The target, a bacterial arsenate reductase, had the sequence: MTITLYGIPNCDTVKKARTWLETRGIAYAFHDYKKAGAKPEQLARWVEVAGLDKVLNRAGTTFRKLDPADKTGIDDAKGVMLMAAQPSLIKRPIVEYPGGLLVGFRDAEWAAALAA

The starting nanobody, numbered sequentially rather than by an antibody scheme, was: QVQLVESGGALVQPGGSLRLSCAASGFTVSDYLMRWYRQAPGKEREWVAAIFSDDGSTTYEDSVKGRFTISRDDARNTVYLQMNSLKPEDTAVYYCAASRISRDDYGVVSLRKTHWGQGTQVTVSS

Backbone model:
């Protein structure tokens, strides 16, 4: 089972998610946004699978500080551009696994998807 | 100090082509996220295309994909928007925008204040 967890290393939610996987013996690769960021092509795939509203973090400070021209009319393509430009706009963590995509850490959802 | 000057806007017939230029001064275009926006009469300014500073990758708004190409000439410090197969709905004032990229201690990218050009008018009509 190939699992890749995407996030920022020192984010509390990402640390919780990594601990959750490790205590259950679930192998995963960690992709740190700071090294490669998230490429537009990958973000577009995530948005296609999970929907823009799940992937785009509208609740945080990064979104609130956006230029006014960027806060309106956010369709999938614009959302991808914004998230590629500022990875903090991506909900974290994100997990790719053979069965699909998990967005954000939710114990019950992760247990159901990853057979824990 | 940061200045963006768009040029190349014109009246063109449907199906025609046009290339817009955005000449930058006071900064190096390859260090910034460079974007094109447009504003049609009575509408809000909307994003059209972006070219990223790191690997030069490009993204486009859905309605212009396959018709428009954003590019960058580092030697001339200029960003271009090649517009093909123009339609009446492409009629707008086109703006170049530049956002400085900064990276924190964790390497997380954030954008600084966006600088805007004055705009260039593109009109597509019979």
């Amino acid at each position: 089972m190939t699992i890749t967890l995407y996030g920022i290393p020192n984010c509390d939610t990402v640390k919780k998610a990594r601990t959750w996987l490790e205590t259950r013996g679930i192998a995963y690769a960690f992709h740190d946004y700071k090294k490669a960021g998230a490429k537009p092509e990958q973000l577009a795939r995530w948005v296609e699978v999970a929907g823009l509203d799940k992937v785009l973090n509208r609740a945080g400070t990064t979104f609130r500080k956006l230029d006014p021209a960027d806060k309106t009319g956010i369709d999938d393509a614009k959302g991808v551009m914004l998230m590629a430009a500022q990875p903090s706009l991506i909900k974290r963590p994100i997990v790719e696994y053979p069965g699909g995509l998990l967005v954000g850490f939710r114990d019950a959802e992760w247990a159901a998807a990853l057979a824990a | 100090q940061v200045q963006l000057v768009e040029s190349g806007g014109a009246l063109v017939q449907p199906g025609g082509s046009l290339r817009l230029s955005c000449a930058a001064s006071g900064f190096t275009v390859s260090d910034y996220l460079m974007r094109w926006y447009r504003q049609a009469p009575g509408k809000e300014r909307e994003w059209v295309a972006a070219i990223f500073s790191d690997d030069g990758s490009t993204t486009y708004e859905d309605s212009v994909k396959g018709r428009f190409t954003i590019s960058r000439d580092d030697a001339r410090n200029t960003v271009y928007l090649q517009m093909n197969s123009l339609k009446p709905e492409d009629t707008a004032v086109y703006y170049c925008a530049a956002s400085r990229i900064s990276r924190d201690d964790y390497g997380v990218v954030s954008l600084r204040k966006t600088h805007w050009g004055q705009g260039t008018q593109v009109t597509v009509s019979s």

The site was largely helical. Binder Trp47 and Phe52 covered a patch formed by target Ala77, Lys78, Met81, Ala84 and Ala85. Beside it, target Asp70 made a salt bridge with binder Arg35 and a hydrogen bond with binder Tyr37. In CDR3, Tyr106, Val108 and Leu111 rested on target Asn10, Ile8 and Gln86, respectively. All structures and outcomes here were computed, and none was confirmed by experiment. Each variant was compared with its parent, the best design so far.

Round 1 combined R35G, S57R, R103Y and T114G, and the variant was predicted to bind far worse. Binder Arg35 had paired with target Asp70 and lain against Met81, whereas the other three residues had only grazed the target. Glycine offers neither charge nor bulk, making R35G a plausible cause, but no reliable complex emerged to show this.

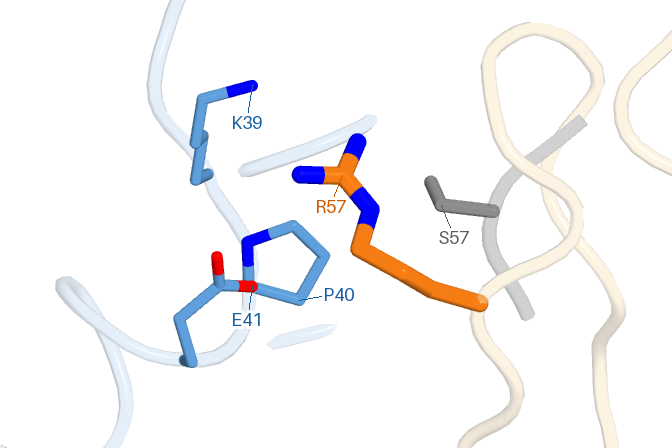
S57R is shown with target Lys39, Pro40 and Glu41, the old side chain in gray, the new in orange and target residues in blue. The close-ups each come from a single predicted structure, whose polar contacts are dashed; a bond that most other predictions lack is treated as absent in the text.

For F52T, R100E, V108G and L111K in round 2, the computed verdict was strongly unfavorable, and the binder could not be placed with confidence. Threonine and glycine probably removed nonpolar surface that had covered target Ala84, Ala85 and Ile8, while lysine put a charge where leucine had met target Gln86.

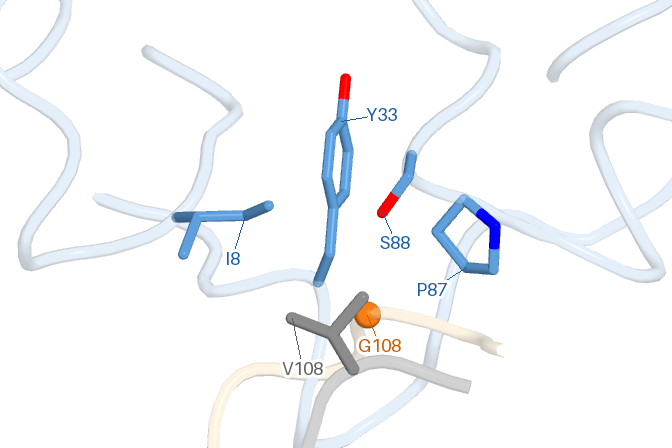
V108G is overlaid on the parent's pose, with target Ile8, Tyr33, Pro87 and Ser88.

With G107T and V109S in round 3, the complex was expected to be less stable. Binder position 107 lost its faint contact with target Lys34. Binder Val109 had brushed target Ala85, Gln86 and Pro87, whereas serine brushed Gln86 and Ser88. Such marginal changes did not clearly explain the decline.

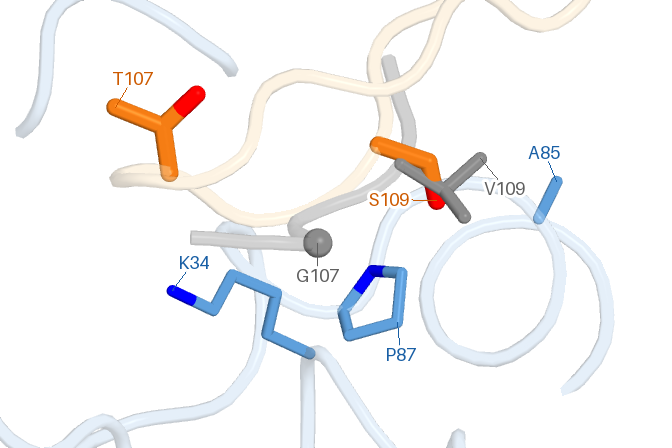
V109S and G107T appear with target Lys34, Ala85 and Pro87.

The round 4 variant, carrying R35S, F52W, S57I and G107W, was predicted to bind much more weakly and had no dependable pose. Serine could not preserve the salt bridge to target Asp70, and tryptophan at binder position 52 may have crowded target Ala84 and Ala85.

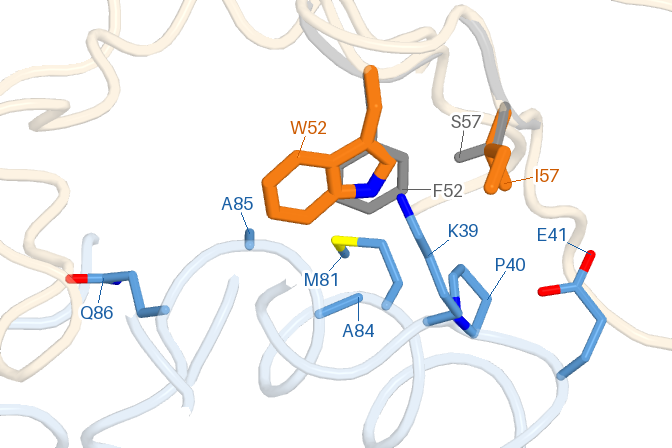
F52W and S57I are overlaid on the parent's pose, with target Pro40, Met81, Ala84 and Ala85.

Round 5 introduced A50V, F52V, D55L and L111V, and the modelled verdict was heavily unfavorable. The binder's placement was uncertain. Valine is short and branches close to the backbone, so it may have failed to reach the target surfaces that binder Phe52 and Leu111 had covered.

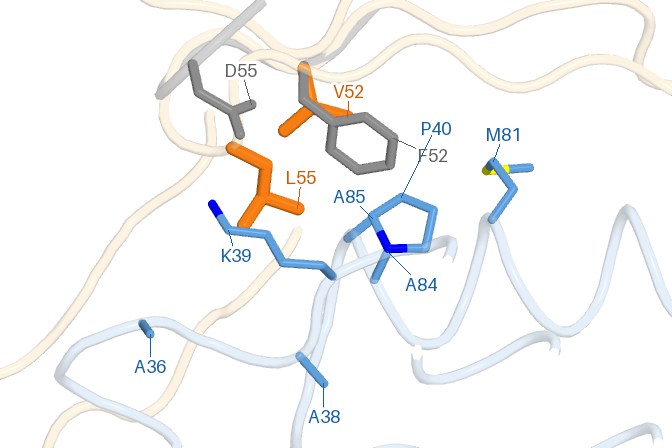
F52V and D55L are overlaid on the parent's pose, with target Lys39, Pro40, Ala84 and Ala85.

Once the binder acquired Y106M, G107V, V109L and L111Y in round 6, the predicted complex was far less stable, with no well-defined arrangement. These CDR3 replacements altered the side chains lying on target Asn10 and Gln86 and removed a flexible glycine. Either packing or loop shape could have suffered.

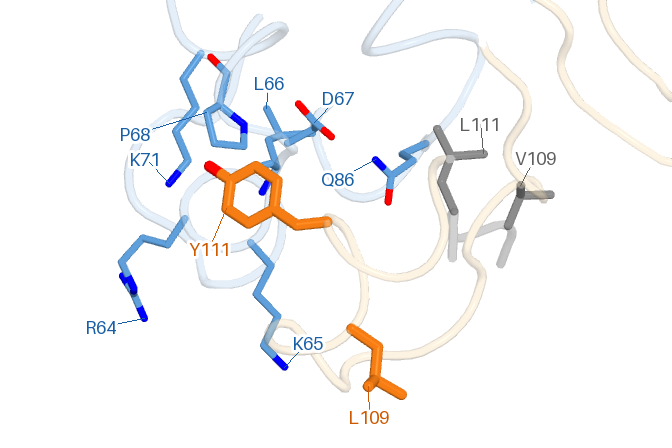
L111Y and V109L are overlaid on the parent's pose, with target residues including Lys65, Asp67 and Gln86.

Round 7 brought L33F, F52L, D54S and Y106D, and this variant was predicted to bind better. In CDR1, Leu33 had scarcely reached target Ala85, but phenylalanine lay against both Ala85 and Met81. In CDR2, Leu52 still covered target Ala84 and Ala85, while position 54 remained without a lasting contact. Binder Asp106 replaced tyrosine's packing with a hydrogen bond to target Asn10, adding a backbone hydrogen bond with Lys34.

Elsewhere, binder Tyr37, Ala50 and Ser57 settled against target Ala69, Met81 and Pro40, respectively, although binder Arg35 left target Met81 and binder Glu44 lost its hydrogen bond to target Thr72. Aromatic rings suit methionine, so fuller coverage of the nonpolar patch may have helped, but no single replacement could be credited. All four were carried forward in the new parent.

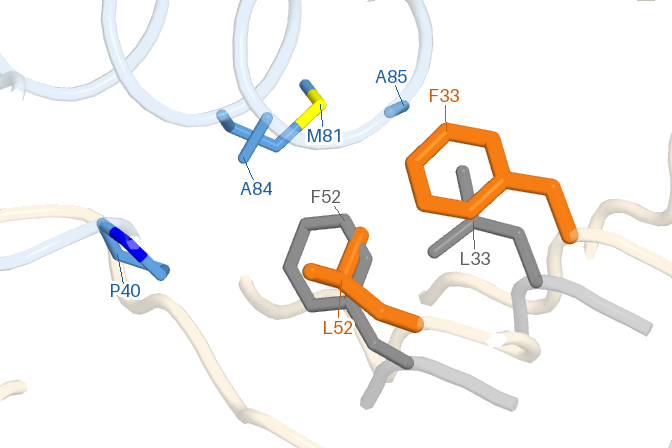
F52L and L33F appear with target Pro40, Met81, Ala84 and Ala85.

For F33L, V108Y, S110W and L111I in round 8, the computed verdict was sharply unfavorable, and no trustworthy pose was found. Restoring binder Leu33 presumably surrendered packing against target Met81, while two large aromatics may have fitted poorly where CDR3 had only skimmed the target.

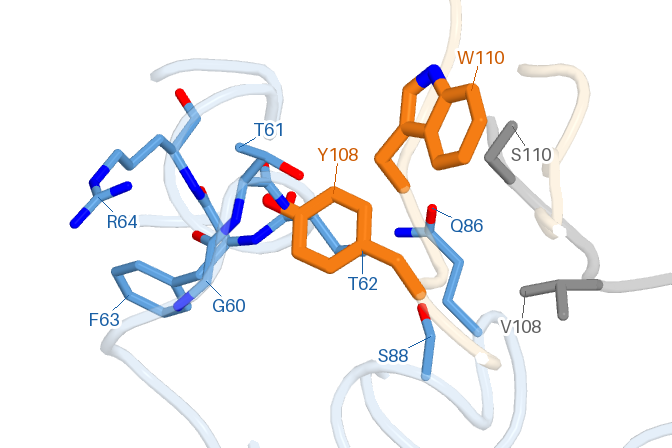
V108Y and S110W are overlaid on the parent's pose, with target residues including Arg64, Gln86 and Ser88.

With F33H, S102V, D106P and S110P in round 9, the complex was expected to be much less stable. Its geometry was unresolved. Histidine is more polar than phenylalanine and probably suited target Met81 and Ala85 less well. The prolines could have distorted CDR3, and one removed the side chain that had bonded to target Asn10.

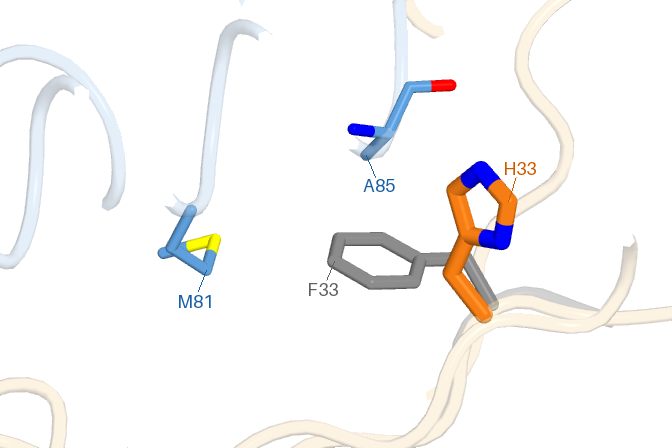
F33H is overlaid on the parent's pose, with target Met81 and Ala85.

The round 10 variant, with A50V, D55F, G107E and V108L, was predicted to bind far worse. Binder Val50 still met target Met81, and position 55 exchanged a salt bridge with target Lys39 for packing against Ala38, Lys39 and Pro40. Binder Glu107 paired with target Lys65, while Leu108 held no steady contact.

The whole binder also shifted. Despite gains elsewhere, its Trp47 lost target Ala77 and Met81, and its Thr59 lost target Pro40. The new contacts apparently did not compensate for disturbing the established ones.

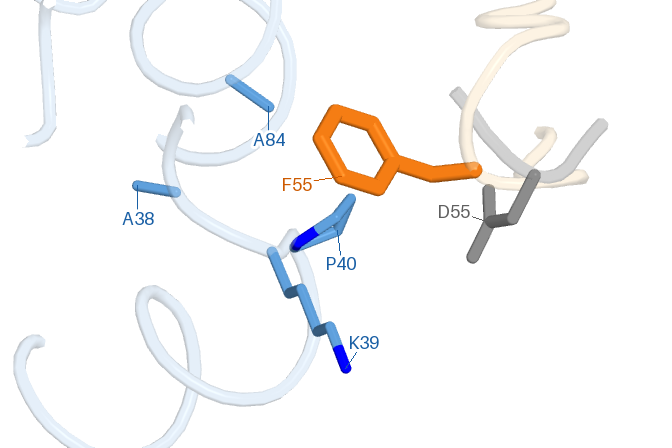
D55F appears with target Ala38, Lys39, Pro40 and Ala84, the parent overlaid on the new pose.

Round 11 paired L111I with T114E, and the modelled verdict was strongly unfavorable, without a credible pose. Binder Thr114 had rested on target Asp67, so glutamate probably introduced charge repulsion. Isoleucine's different branching may also have upset the packing and backbone hydrogen bond between binder Leu111 and target Gln86.

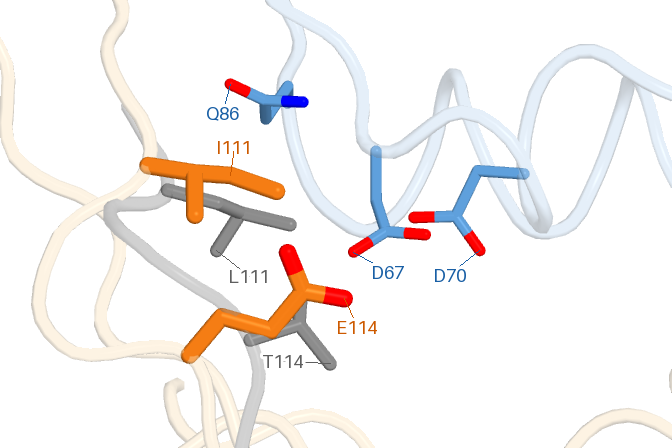
L111I and T114E are overlaid on the parent's pose, with target Asp67, Asp70 and Gln86.

When the binder acquired S110T and T114S in round 12, the predicted complex became more stable. Binder position 110 still only grazed target Gln86, but Ser114 kept threonine's packing against target Asp67 and added a hydrogen bond. Binder Trp116 also bonded to that aspartate, and binder Val108 settled onto target Ile8. The smaller serine may have presented its hydroxyl to the carboxylate more easily, although its effect was not isolated. Both replacements passed into the parent.

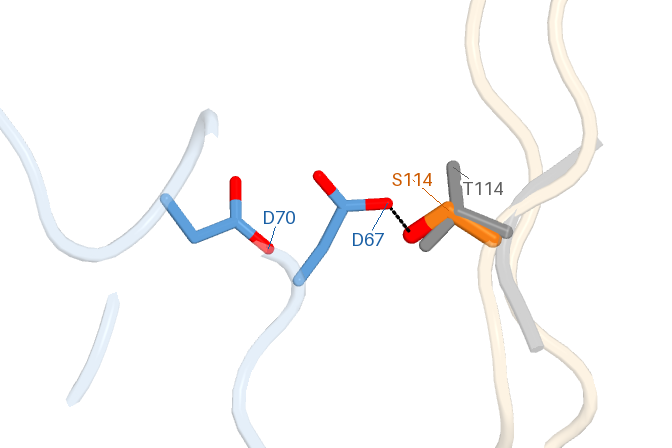
T114S appears with target Asp67 and Asp70.

The round 13 variant, bearing R35Q and D104N, was predicted to bind far more weakly and could not be positioned reliably. Binder Asp104 had only brushed target Ser88, so the likelier cause was the lost salt bridge to target Asp70. Glutamine can donate hydrogen bonds but lacks arginine's charge and reach.

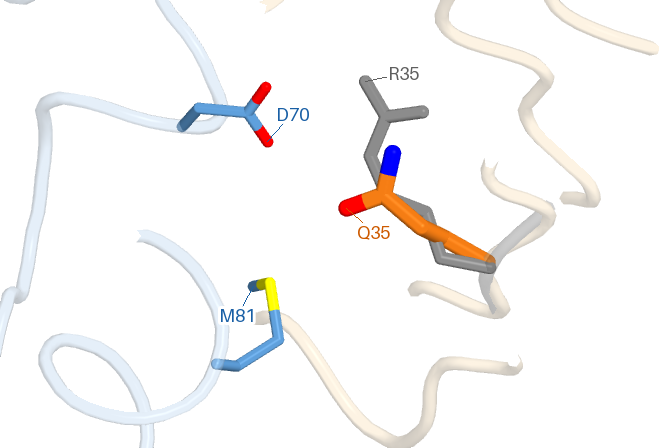
R35Q is overlaid on the parent's pose, with target Asp70 and Met81.

For R35N, R103P, D104T and L111H in round 14, the computed verdict was very unfavorable. No convincing complex emerged. The binder's partners for target Asp70 and Gln86 changed together, and a proline entered CDR3, so several explanations remained possible.

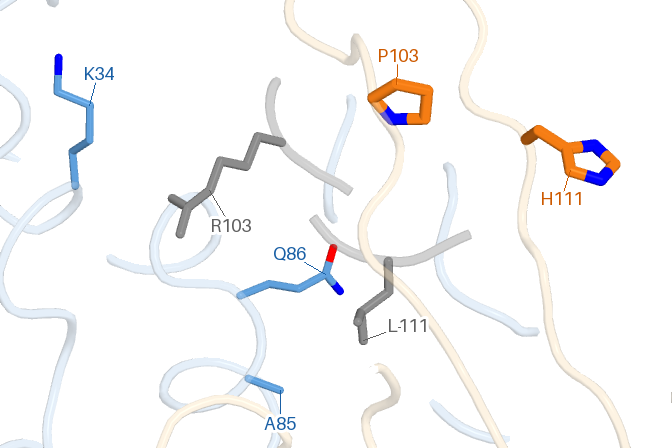
L111H and R103P are overlaid on the parent's pose, with target Lys34, Ala85 and Gln86.

With R35H, S57T, T59L and S114T in round 15, the complex was expected to be far less stable, and its pose was doubtful. Histidine, short and mostly neutral, was probably a poor partner for target Asp70. Larger CDR2 side chains may have crowded target Pro40, while restoring binder Thr114 risked the hydrogen bond to target Asp67.

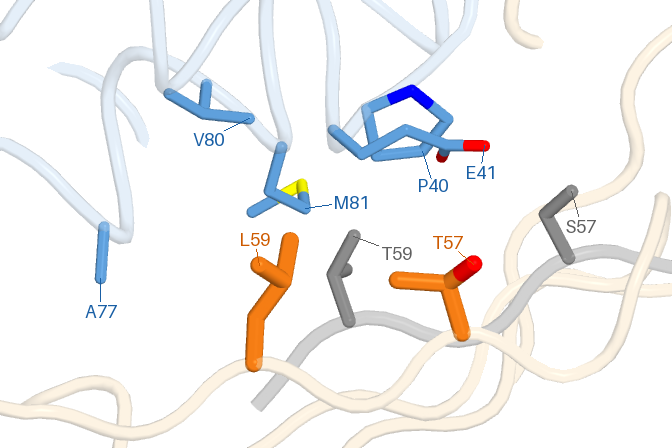
T59L and S57T appear with target Pro40, Glu41, Ala77, Val80 and Met81.

The best design was therefore that of round 12, carrying L33F, F52L, D54S, Y106D, S110T and T114S. It was predicted to bind far better than the start, with moderate confidence in its modelled interface. Its sequence was: QVQLVESGGALVQPGGSLRLSCAASGFTVSDYFMRWYRQAPGKEREWVAAILSSDGSTTYEDSVKGRFTISRDDARNTVYLQMNSLKPEDTAVYYCAASRISRDDDGVVTLRKSHWGQGTQVTVSS

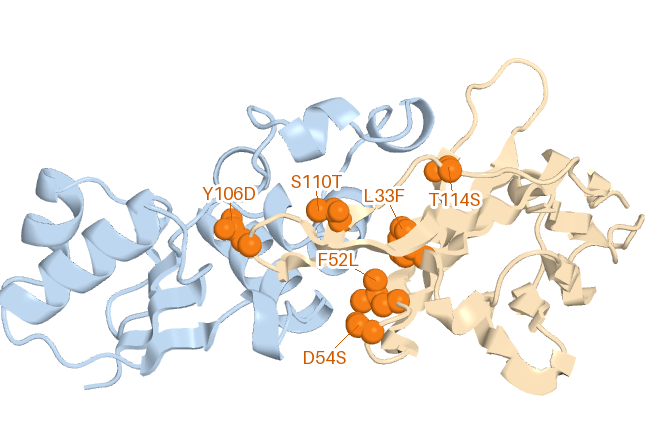
The final complex shows the target in pale blue and the binder in pale orange, with side chains that differ from the start as orange spheres.

Overall, the predictions favored nonpolar coverage of target Met81, Ala84 and Ala85 by binder Phe33, Trp47, Ala50 and Leu52, with the compact Ser57 and Thr59 against target Pro40. Around this patch they favored complementary polar groups: binder Arg35 and Tyr37 at target Asp70, binder Asp55 at target Lys39, and the binder's hydrogen-bond donors Ser114 and Trp116 at target Asp67. In CDR3, Leu111 held target Gln86, while Asp106 and Val108 both ended up against target Ile8.

The predictions disfavored every variant that replaced binder Arg35 or Leu111, as well as those that added prolines or large aromatics to CDR3 or an acid beside target Asp67. Because those replacements always came with others, each caution remained an inference.